An arginine on one helix of the target, a LOB domain-containing protein from Cucumis, lay where both chains of an antibody Fv could reach it.

The target sequence was: MQKHNNGVLQGTPACAACKHQRKKCHETCPLAPYFPAERNREFQAVHKVFGVSNVTKMVKNVREEDKRKAVDSLIWEAVCRQNDPVLGPYGEYKRVLEEMLYLVSGGNLEL

The starting Fv was: VH: EVQLQQSGTVLARPGTSVKMSCKASGYSSIDRLIHWVKQRPGQGLEWIGSINTYSGYTNYKQKFKGKAKLTAVTSASTAYMEVNSLTNEDSAVYYCTRNYLSLPLVYWGQGTLVTVSA VL: DIQMTQTTSSLSASLGDRVTIGCRASQDITLYLNWYQQKPDGAVRLLIYYADDLESGVPSRFSGSGSGTHFSLTISNLEQEDIGTYFCHQDYTTLLTFGSGTKLEIK

Co-folded model of the target and the binder:
Amino acid sequence: MQKHNNGVLQGTPACAACKHQRKKCHETCPLAPYFPAERNREFQAVHKVFGVSNVTKMVKNVREEDKRKAVDSLIWEAVCRQNDPVLGPYGEYKRVLEEMLYLVSGGNLEL
Amino acid sequence: EVQLQQSGTVLARPGTSVKMSCKASGYSSIDRLIHWVKQRPGQGLEWIGSINTYSGYTNYKQKFKGKAKLTAVTSASTAYMEVNSLTNEDSAVYYCTRNYLSLPLVYWGQGTLVTVSA
Amino acid sequence: DIQMTQTTSSLSASLGDRVTIGCRASQDITLYLNWYQQKPDGAVRLLIYYADDLESGVPSRFSGSGSGTHFSLTISNLEQEDIGTYFCHQDYTTLLTFGSGTKLEIK
């Protein structure tokens, strides 16, 4: 059983999204399963880039069994965009591609 | 664990430049930012700017544009800051820091002391 | 720029005391407020992030509270190792700013 800091809520603490919005977290909250209170850092990432309403829409638009994967992908995408606002995930793709091409060539590309 | 090792103390003359380094160790699959922070003697902390150590993308506080130059060498896991046209106002400890996910100033180097005097 | 104000520049307290350090933002920054400790030797560490979340390895006698524009850091059961300067910091925008710091001394 967890204690909640504000002492107002009974039972489980508000998820990170509801805590940010300063509202009561109810059992039908679409983000609570994926952003519980201990995932505040991950929530900060998606909030800073997408905002709560867009994250909620994206999660709702996938099958139930795929929602966890979609959330993990959104977190990764958000971090990419914060690290590189010009390229975002494409910058990470290019980095991996360049590494892969170097390894496949055995480092013997002519220059 | 991420660790940041900064270059040693610098004694410099006014009007010259100094270039200091920040070497990151510890693996991160996604975190790319190094931030730089200035602290004058007896003063508080002041953010200078940041660099993405892979892409070279930089972000500067306005007062440091043209005064500080951030660069990085990805293969050496090392970021650099050059401060030009040194004056007494540039005498400070300079920290480098690294982000963790969305949080900018999580891991801190030990600081580099720069003293500018005639 | 978002200004961060710590009106108390220094504070003296006894071992075992409960100390509260305030911080005010010039605009609503929601929960994007962090607290840092700088030891007398200059070493800086993160204590609290997201207004009230404790960083790994930080003693539980440290706690944060607040939202919007008013924030506080509380140190319960003050220990000798708590000597240092405490800074608040906002990451609501990419133009990061700190409070001026509150120096804590043990008498």

All structures and binding outcomes here were estimated by computation, and none was measured. Residues are numbered sequentially along each chain, not by an antibody scheme.

That arginine, target Arg41, met heavy-chain Tyr100 and Ser102 and light-chain Tyr49 and Glu55. Light-chain aspartates paired with target Lys19, Arg22 and Lys48, while the heavy chain covered the surface around target Asn83. Each mutant was built on and compared with the baseline, the best design up to that point.

The first mutant combined light-chain Thr30→Leu, Leu31→Tyr and Glu55→Asp, and its predicted affinity went down. Thr30 had rested against target His20, Leu31 against target Lys19, and Glu55 had formed a salt bridge with target Arg41. Aspartate keeps the charge but is one carbon shorter, so it may have reached less well. The mutant could not be placed reliably on the target, leaving its new contacts unknown, and it was dropped.

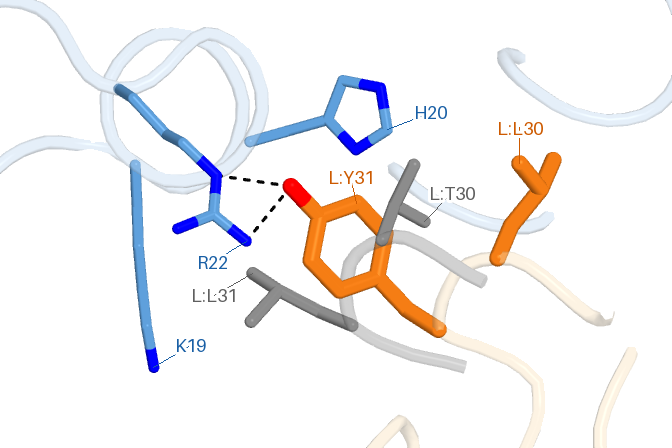
Light-chain Leu31→Tyr and Thr30→Leu near target Lys19, His20 and Arg22, with old side chains gray, new ones orange and target residues blue. These views use one predicted model apiece and draw its polar contacts as dashes; the text counts only contacts that most of the models share.

The mutant with heavy-chain Asn52→Gln and light-chain Asp28→His and Tyr50→Met was predicted to be a far weaker binder than the baseline. Asn52 had hydrogen-bonded to the backbone of target Asn83, and Asp28 had paired with target Arg22. Tyr50 had hydrogen-bonded to target His20 while lying against Asn40 and Gln44, and methionine offers neither its ring nor its hydroxyl. No dependable pose emerged to show which change mattered, and none was kept.

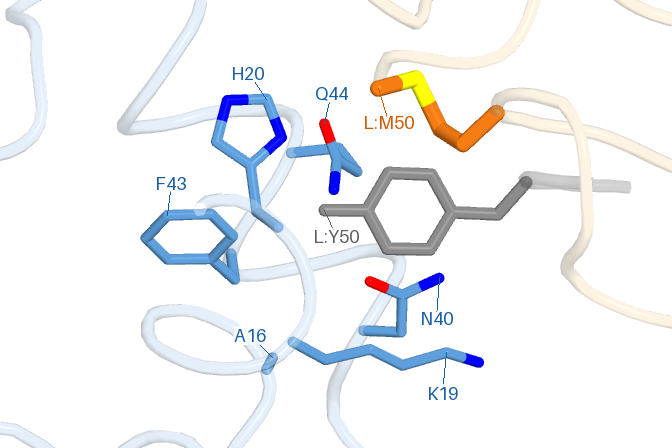
Light-chain Tyr50→Met among target Lys19, His20, Asn40 and Gln44.

In the model, heavy-chain Ser102→Leu with light-chain Thr30→Tyr appeared to leave the Fv much worse at binding. Ser102 had hydrogen-bonded to target Gln44 and the Arg41 backbone, close against Ala45, while Thr30 had touched target His20. Leucine is bulkier than serine and has no hydroxyl, which may have suited that polar spot poorly. The new pose was uncertain, and the baseline stood.

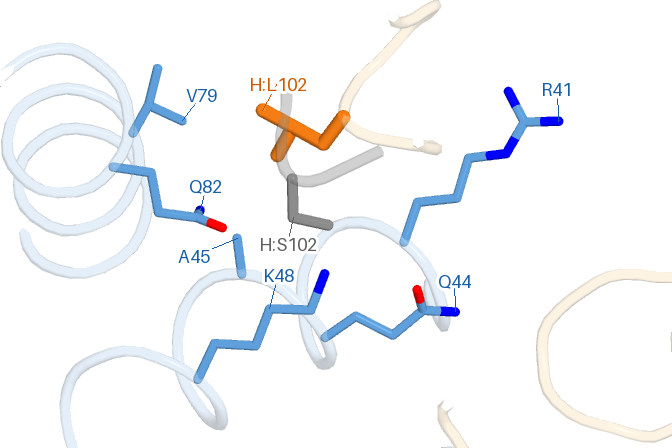
Heavy-chain Ser102→Leu beside target Arg41, Gln44, Ala45 and Lys48.

Heavy-chain Leu33→Asp and Leu101→Ile with light-chain Tyr32→Ser gave a far worse predicted binder. The leucines had packed against target Asn83 and Val79, respectively. Tyr32 had spread across target His20, Gln44, His47 and Lys48, hydrogen-bonding to His47. A serine could hardly cover that surface, but without a trustworthy pose this remained an inference. All three mutations were discarded.

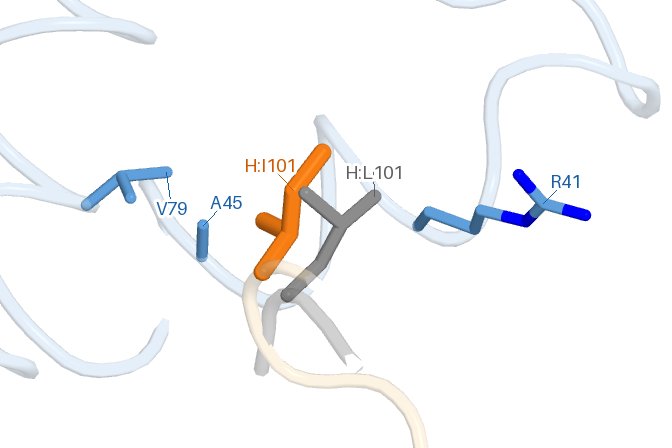
Heavy-chain Leu101→Ile with target Arg41, Ala45 and Val79.

After heavy-chain Leu33→His and light-chain Thr30→Ala, the modelled interface was plausibly much less stable. Histidine put a polar ring where leucine had met target Asn83, and alanine trimmed the side chain that had met target His20. Either could have spoiled the fit, though the mutant's placement was too doubtful to tell. Neither was retained.

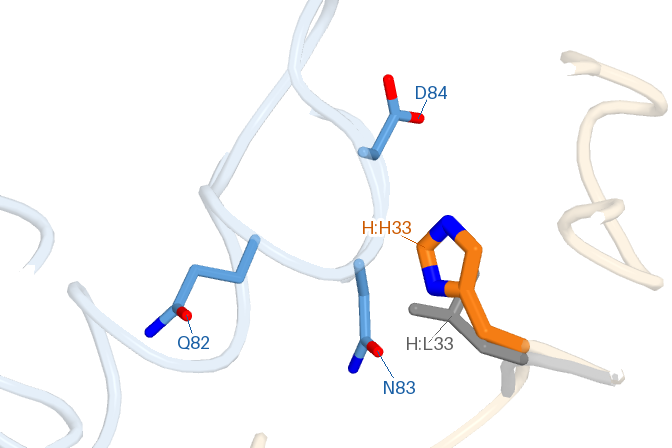
Heavy-chain Leu33→His next to target Gln82, Asn83 and Asp84.

The model said that heavy-chain Arg32→Asn and Ser102→Val with light-chain Tyr32→Ser greatly weakened the interface. Heavy-chain Arg32 had contacted target Asn83 and formed a salt bridge with Glu92, although it also lay near the like charge of target Arg95. Any relief from that repulsion was probably outweighed by losing the bridge, the hydroxyl of Ser102 or the tyrosine ring. There was no reliable pose, and the baseline was unchanged.

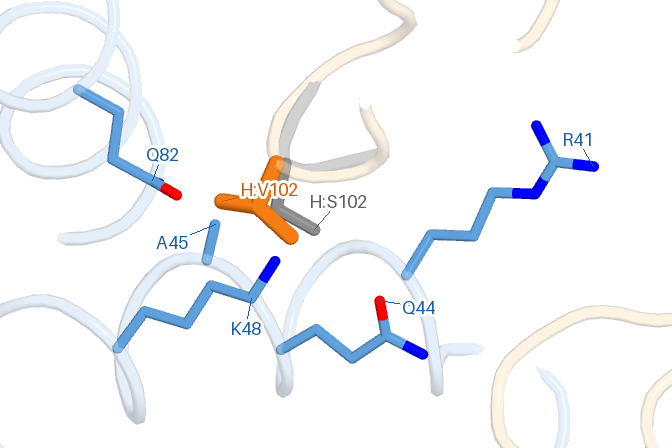
Heavy-chain Ser102→Val, laid onto the earlier design's pose, near target Arg41, Gln44, Ala45 and Lys48.

With light-chain Asp91→Lys alone, predicted affinity fell sharply. Asp91 had held target Lys48 through both a salt bridge and a backbone hydrogen bond. The new contacts could not be established, but the simplest reading was that reversing the charge turned attraction into repulsion. The aspartate stayed.

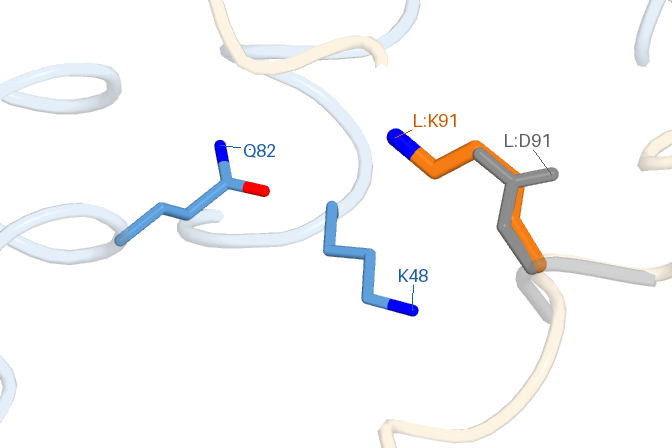
Light-chain Asp91→Lys with target Lys48 and Gln82.

The heavy-chain Tyr100→Gly mutant was computed to bind far more weakly than the baseline. The tyrosine had lain against target Arg41. Glycine removes the whole side chain and frees the backbone, so it may also have loosened CDR-H3, the third heavy-chain binding loop. No convincing pose was found, and tyrosine was kept.

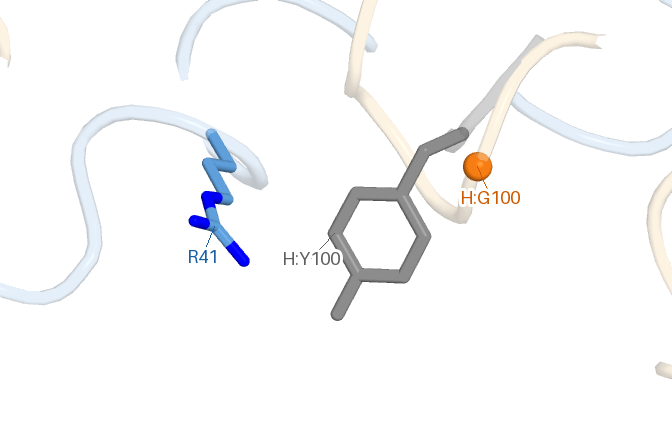
Heavy-chain Tyr100→Gly beside target Arg41.

As modelled, heavy-chain Ile30→Ser and Arg32→Lys with light-chain Tyr32→Leu appeared to make binding much worse. Ile30 had covered a hydrophobic patch of target Trp76, Val79 and Cys80, an unlikely match for a small polar serine. Lysine preserved the charge that had faced target Glu92, whereas leucine could not reproduce the tyrosine's hydrogen bond to target His47. The pose was unresolved, and the mutant was set aside.

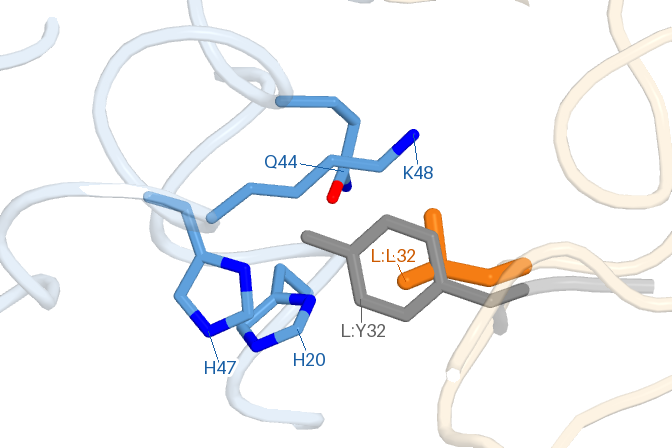
Light-chain Tyr32→Leu among target His20, Gln44, His47 and Lys48.

Light-chain Asp28→Ser, Tyr49→His and Tyr50→Leu made, by prediction, a far worse binder. They removed the acid paired with target Arg22, a framework tyrosine hydrogen-bonded to target Arg41, and the ring lying against target Asn40 and Gln44. Several losses may have added up, though no secure pose showed what replaced them. The starting design remained the baseline.

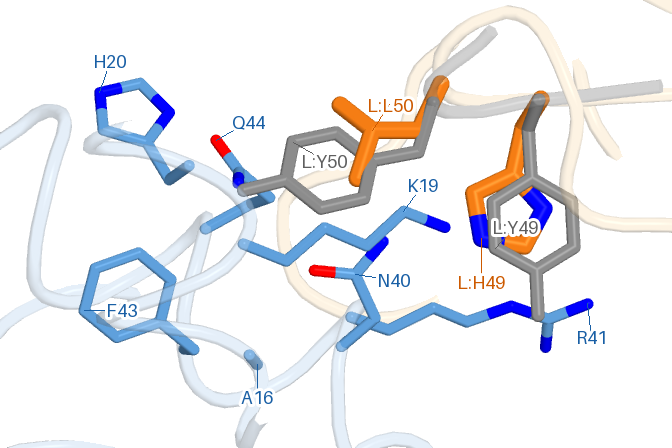
Light-chain Tyr50→Leu and Tyr49→His near target His20, Asn40, Arg41 and Gln44.

After heavy-chain Asn52→Ser and Pro104→Asp, the predicted interface was plausibly more stable. Pro104 had made no lasting target contact, whereas Asp104 formed a salt bridge with target Arg41. Ser52 gave up the hydrogen bond to target Asn83 and only grazed it, but nearby heavy-chain Ser55 and Tyr57 gained contacts with target Asp84. Heavy-chain Leu101 also settled against target Arg41, while heavy-chain Ile30 lost target Cys80 and heavy-chain Arg32 lost target Asn83. The added charge pair was an appealing explanation, though neither mutation was tested alone. Both entered the baseline.

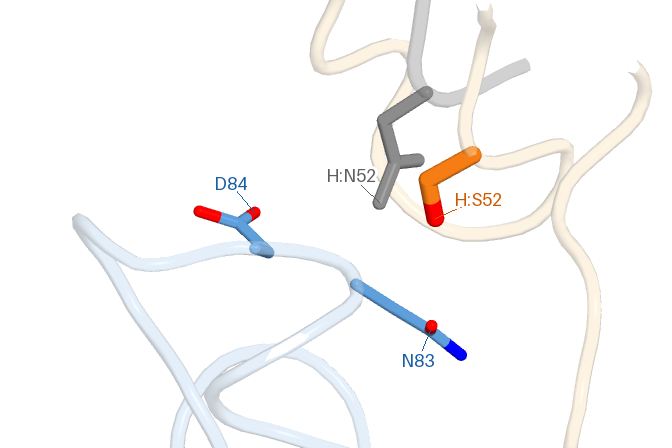
Heavy-chain Asn52→Ser beside target Asn83 and Asp84.

According to the model, light-chain Leu31→Met, Tyr32→Asp and Leu96→Phe strengthened the interface. Met31 lay against target Lys19 as leucine had, and position 96 made no consistent contact before or after. Asp32 traded the tyrosine's packing and its hydrogen bond to target His47 for a salt bridge with target Lys48, while light-chain Thr30 lost touch with target His20. The ring was thus dispensable here, perhaps because aspartate supplied a charge that the earlier serine and leucine lacked. All three mutations were carried forward, their separate shares unknown.

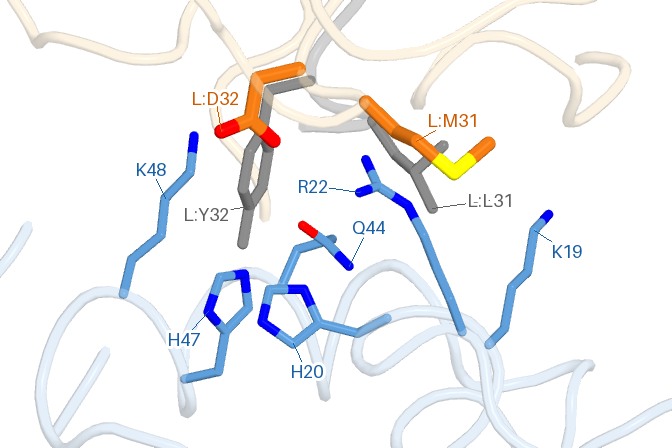
Light-chain Tyr32→Asp and Leu31→Met with target Lys19, His20, Gln44, His47 and Lys48.

With heavy-chain Tyr54→Ser, predicted affinity went up. Tyrosine had leaned on target Arg95, and serine instead hydrogen-bonded to target Glu92. Heavy-chain Arg32 regained its packing and backbone hydrogen bond with target Asn83, although heavy-chain Ser102 slipped off target Gln44. A small hydrogen-bond donor suits a carboxylate and may have let the neighbouring loop settle closer. This mutant became the baseline.

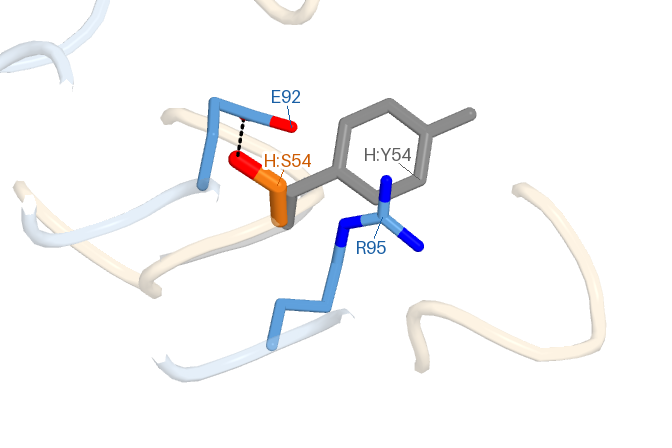
Heavy-chain Tyr54→Ser near target Glu92 and Arg95.

The heavy-chain Tyr100→Glu mutant was a far weaker predicted binder than that baseline. By then the tyrosine only brushed target Arg41, and glutamate formed no salt bridge there, merely skimming target Gln82. Farther away, heavy-chain Ile30 lost its hold on target Trp76, Val79 and Asn83, which gains elsewhere apparently did not offset. Together with the glycine result, this suggested that Tyr100 supported the arrangement of the loops. It was retained.

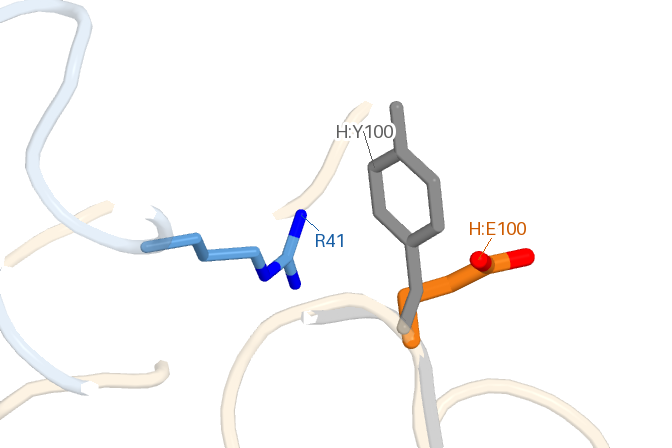
Heavy-chain Tyr100→Glu beside target Arg41.

In the model, heavy-chain Tyr57→Leu, Ser102→Val and Leu103→Tyr seemed to leave the Fv far worse at binding. Tyr57 had covered target Asp84, Pro85 and Val86, but leucine scarcely reached Pro85. Val102 lay against target Gln44 and Ala45 instead of Arg41, and Tyr103 kept the contact with target Gln82. Hydrogen bonds from heavy-chain Ser54 and Ser55 and light-chain Asp91 disappeared. A looser grip on the target loop may have contributed, and the mutant was dropped.

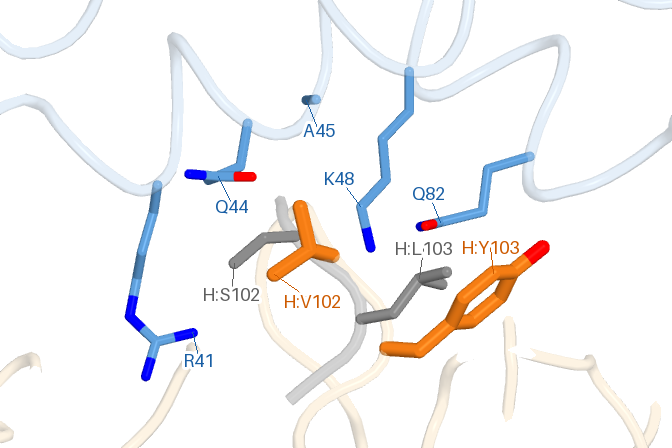
Heavy-chain Ser102→Val and Leu103→Tyr among target Arg41, Gln44, Ala45 and Gln82.

Heavy-chain Ser52→Lys with light-chain Tyr92→Gly produced a much worse binder in the calculation. Where serine had hardly met the target, lysine formed salt bridges with target Asp84 and Glu92. However, heavy-chain Arg32 lost its own bridge to Glu92, and both it and heavy-chain Ile30 lost backbone hydrogen bonds to target Asn83. Gly92 gave up a faint contact with target Lys48. The lysine may have displaced existing partners, or the glycine may have loosened its loop. Neither was kept.

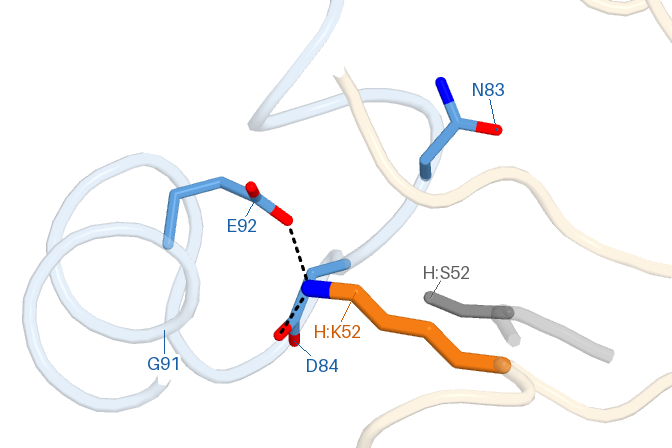
Heavy-chain Ser52→Lys with target Asn83, Asp84, Gly91 and Glu92.

After heavy-chain Leu103→Val, the computed interface was plausibly less stable. Both side chains packed against target Gln82, so the contacts did not explain the difference. The shorter, beta-branched valine may simply have filled the space less well. Leucine stayed.

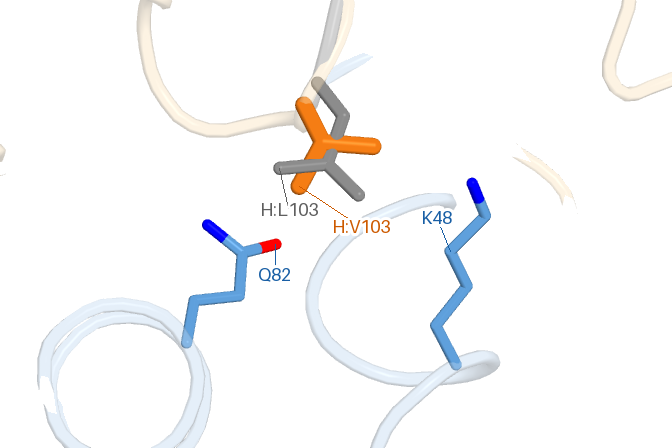
Heavy-chain Leu103→Val near target Lys48 and Gln82.

The model indicated that heavy-chain Asn99→Gln with Ser102→Lys weakened the interface. Position 99 remained at the fringe, near target Gln82, and Lys102 rested on target Gln44 instead of Arg41. New hydrogen bonds appeared elsewhere, but light-chain Asp91 lost its salt bridge with target Lys48. A long, positive side chain may have been unwelcome on this already basic surface, and the baseline held.

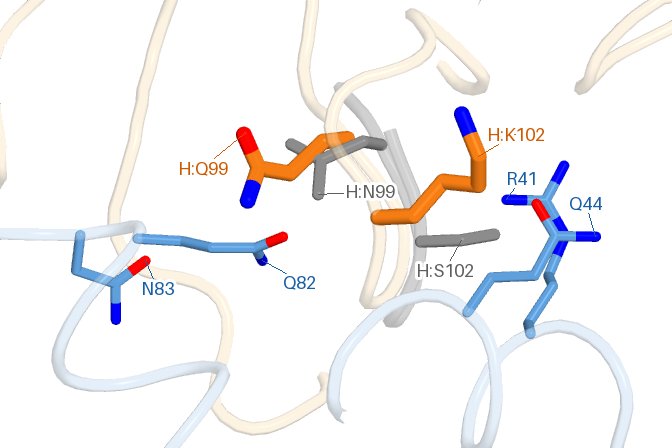
Heavy-chain Ser102→Lys and Asn99→Gln with target Arg41, Gln44, Gln82 and Asn83.

The best design overall carried heavy-chain Asn52→Ser, Tyr54→Ser and Pro104→Asp with light-chain Leu31→Met, Tyr32→Asp and Leu96→Phe. It was predicted to bind far better than the start, and its interface was modelled with confidence.

Its sequence was: VH: EVQLQQSGTVLARPGTSVKMSCKASGYSSIDRLIHWVKQRPGQGLEWIGSISTSSGYTNYKQKFKGKAKLTAVTSASTAYMEVNSLTNEDSAVYYCTRNYLSLDLVYWGQGTLVTVSA VL: DIQMTQTTSSLSASLGDRVTIGCRASQDITMDLNWYQQKPDGAVRLLIYYADDLESGVPSRFSGSGSGTHFSLTISNLEQEDIGTYFCHQDYTTLFTFGSGTKLEIK

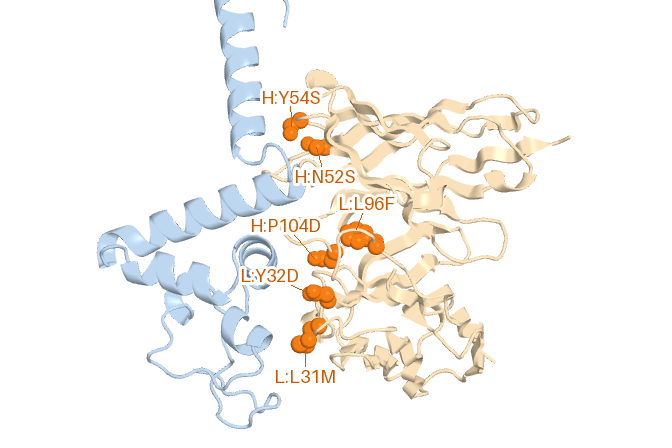
The whole final complex, with the target pale blue, the binder pale orange and side chains that differ from the start as orange spheres.

Taken together, the predictions favored acids placed against the target's basic residues. Target Arg41 paired with heavy-chain Asp104 and light-chain Glu55, target Lys48 with light-chain Asp32 and Asp91, and target Lys19 with light-chain Asp52 and Asp53. Opposite the acidic target Asp84 and Glu92, they favored small serines at heavy-chain 52, 54 and 55, with heavy-chain Arg32 supplying the positive charge.

Hydrophobic and aromatic side chains completed the preferred interface. Heavy-chain Ile30 sat on target Trp76 and Val79, heavy-chain Tyr57 on the target loop around Pro85, and heavy-chain Leu103 on target Gln82, while light-chain Tyr49 and Tyr50 lay along the helix bearing target Arg41.

The clearest things to avoid, each predicted from a lone mutation, were reversing the charge of light-chain Asp91, replacing heavy-chain Tyr100 with glycine or glutamate, and shortening heavy-chain Leu103. Larger residues at heavy-chain 52 and 102 also fared poorly, though always alongside other mutations. Added charge was favored where it found a partner on the target and left the existing salt bridges intact.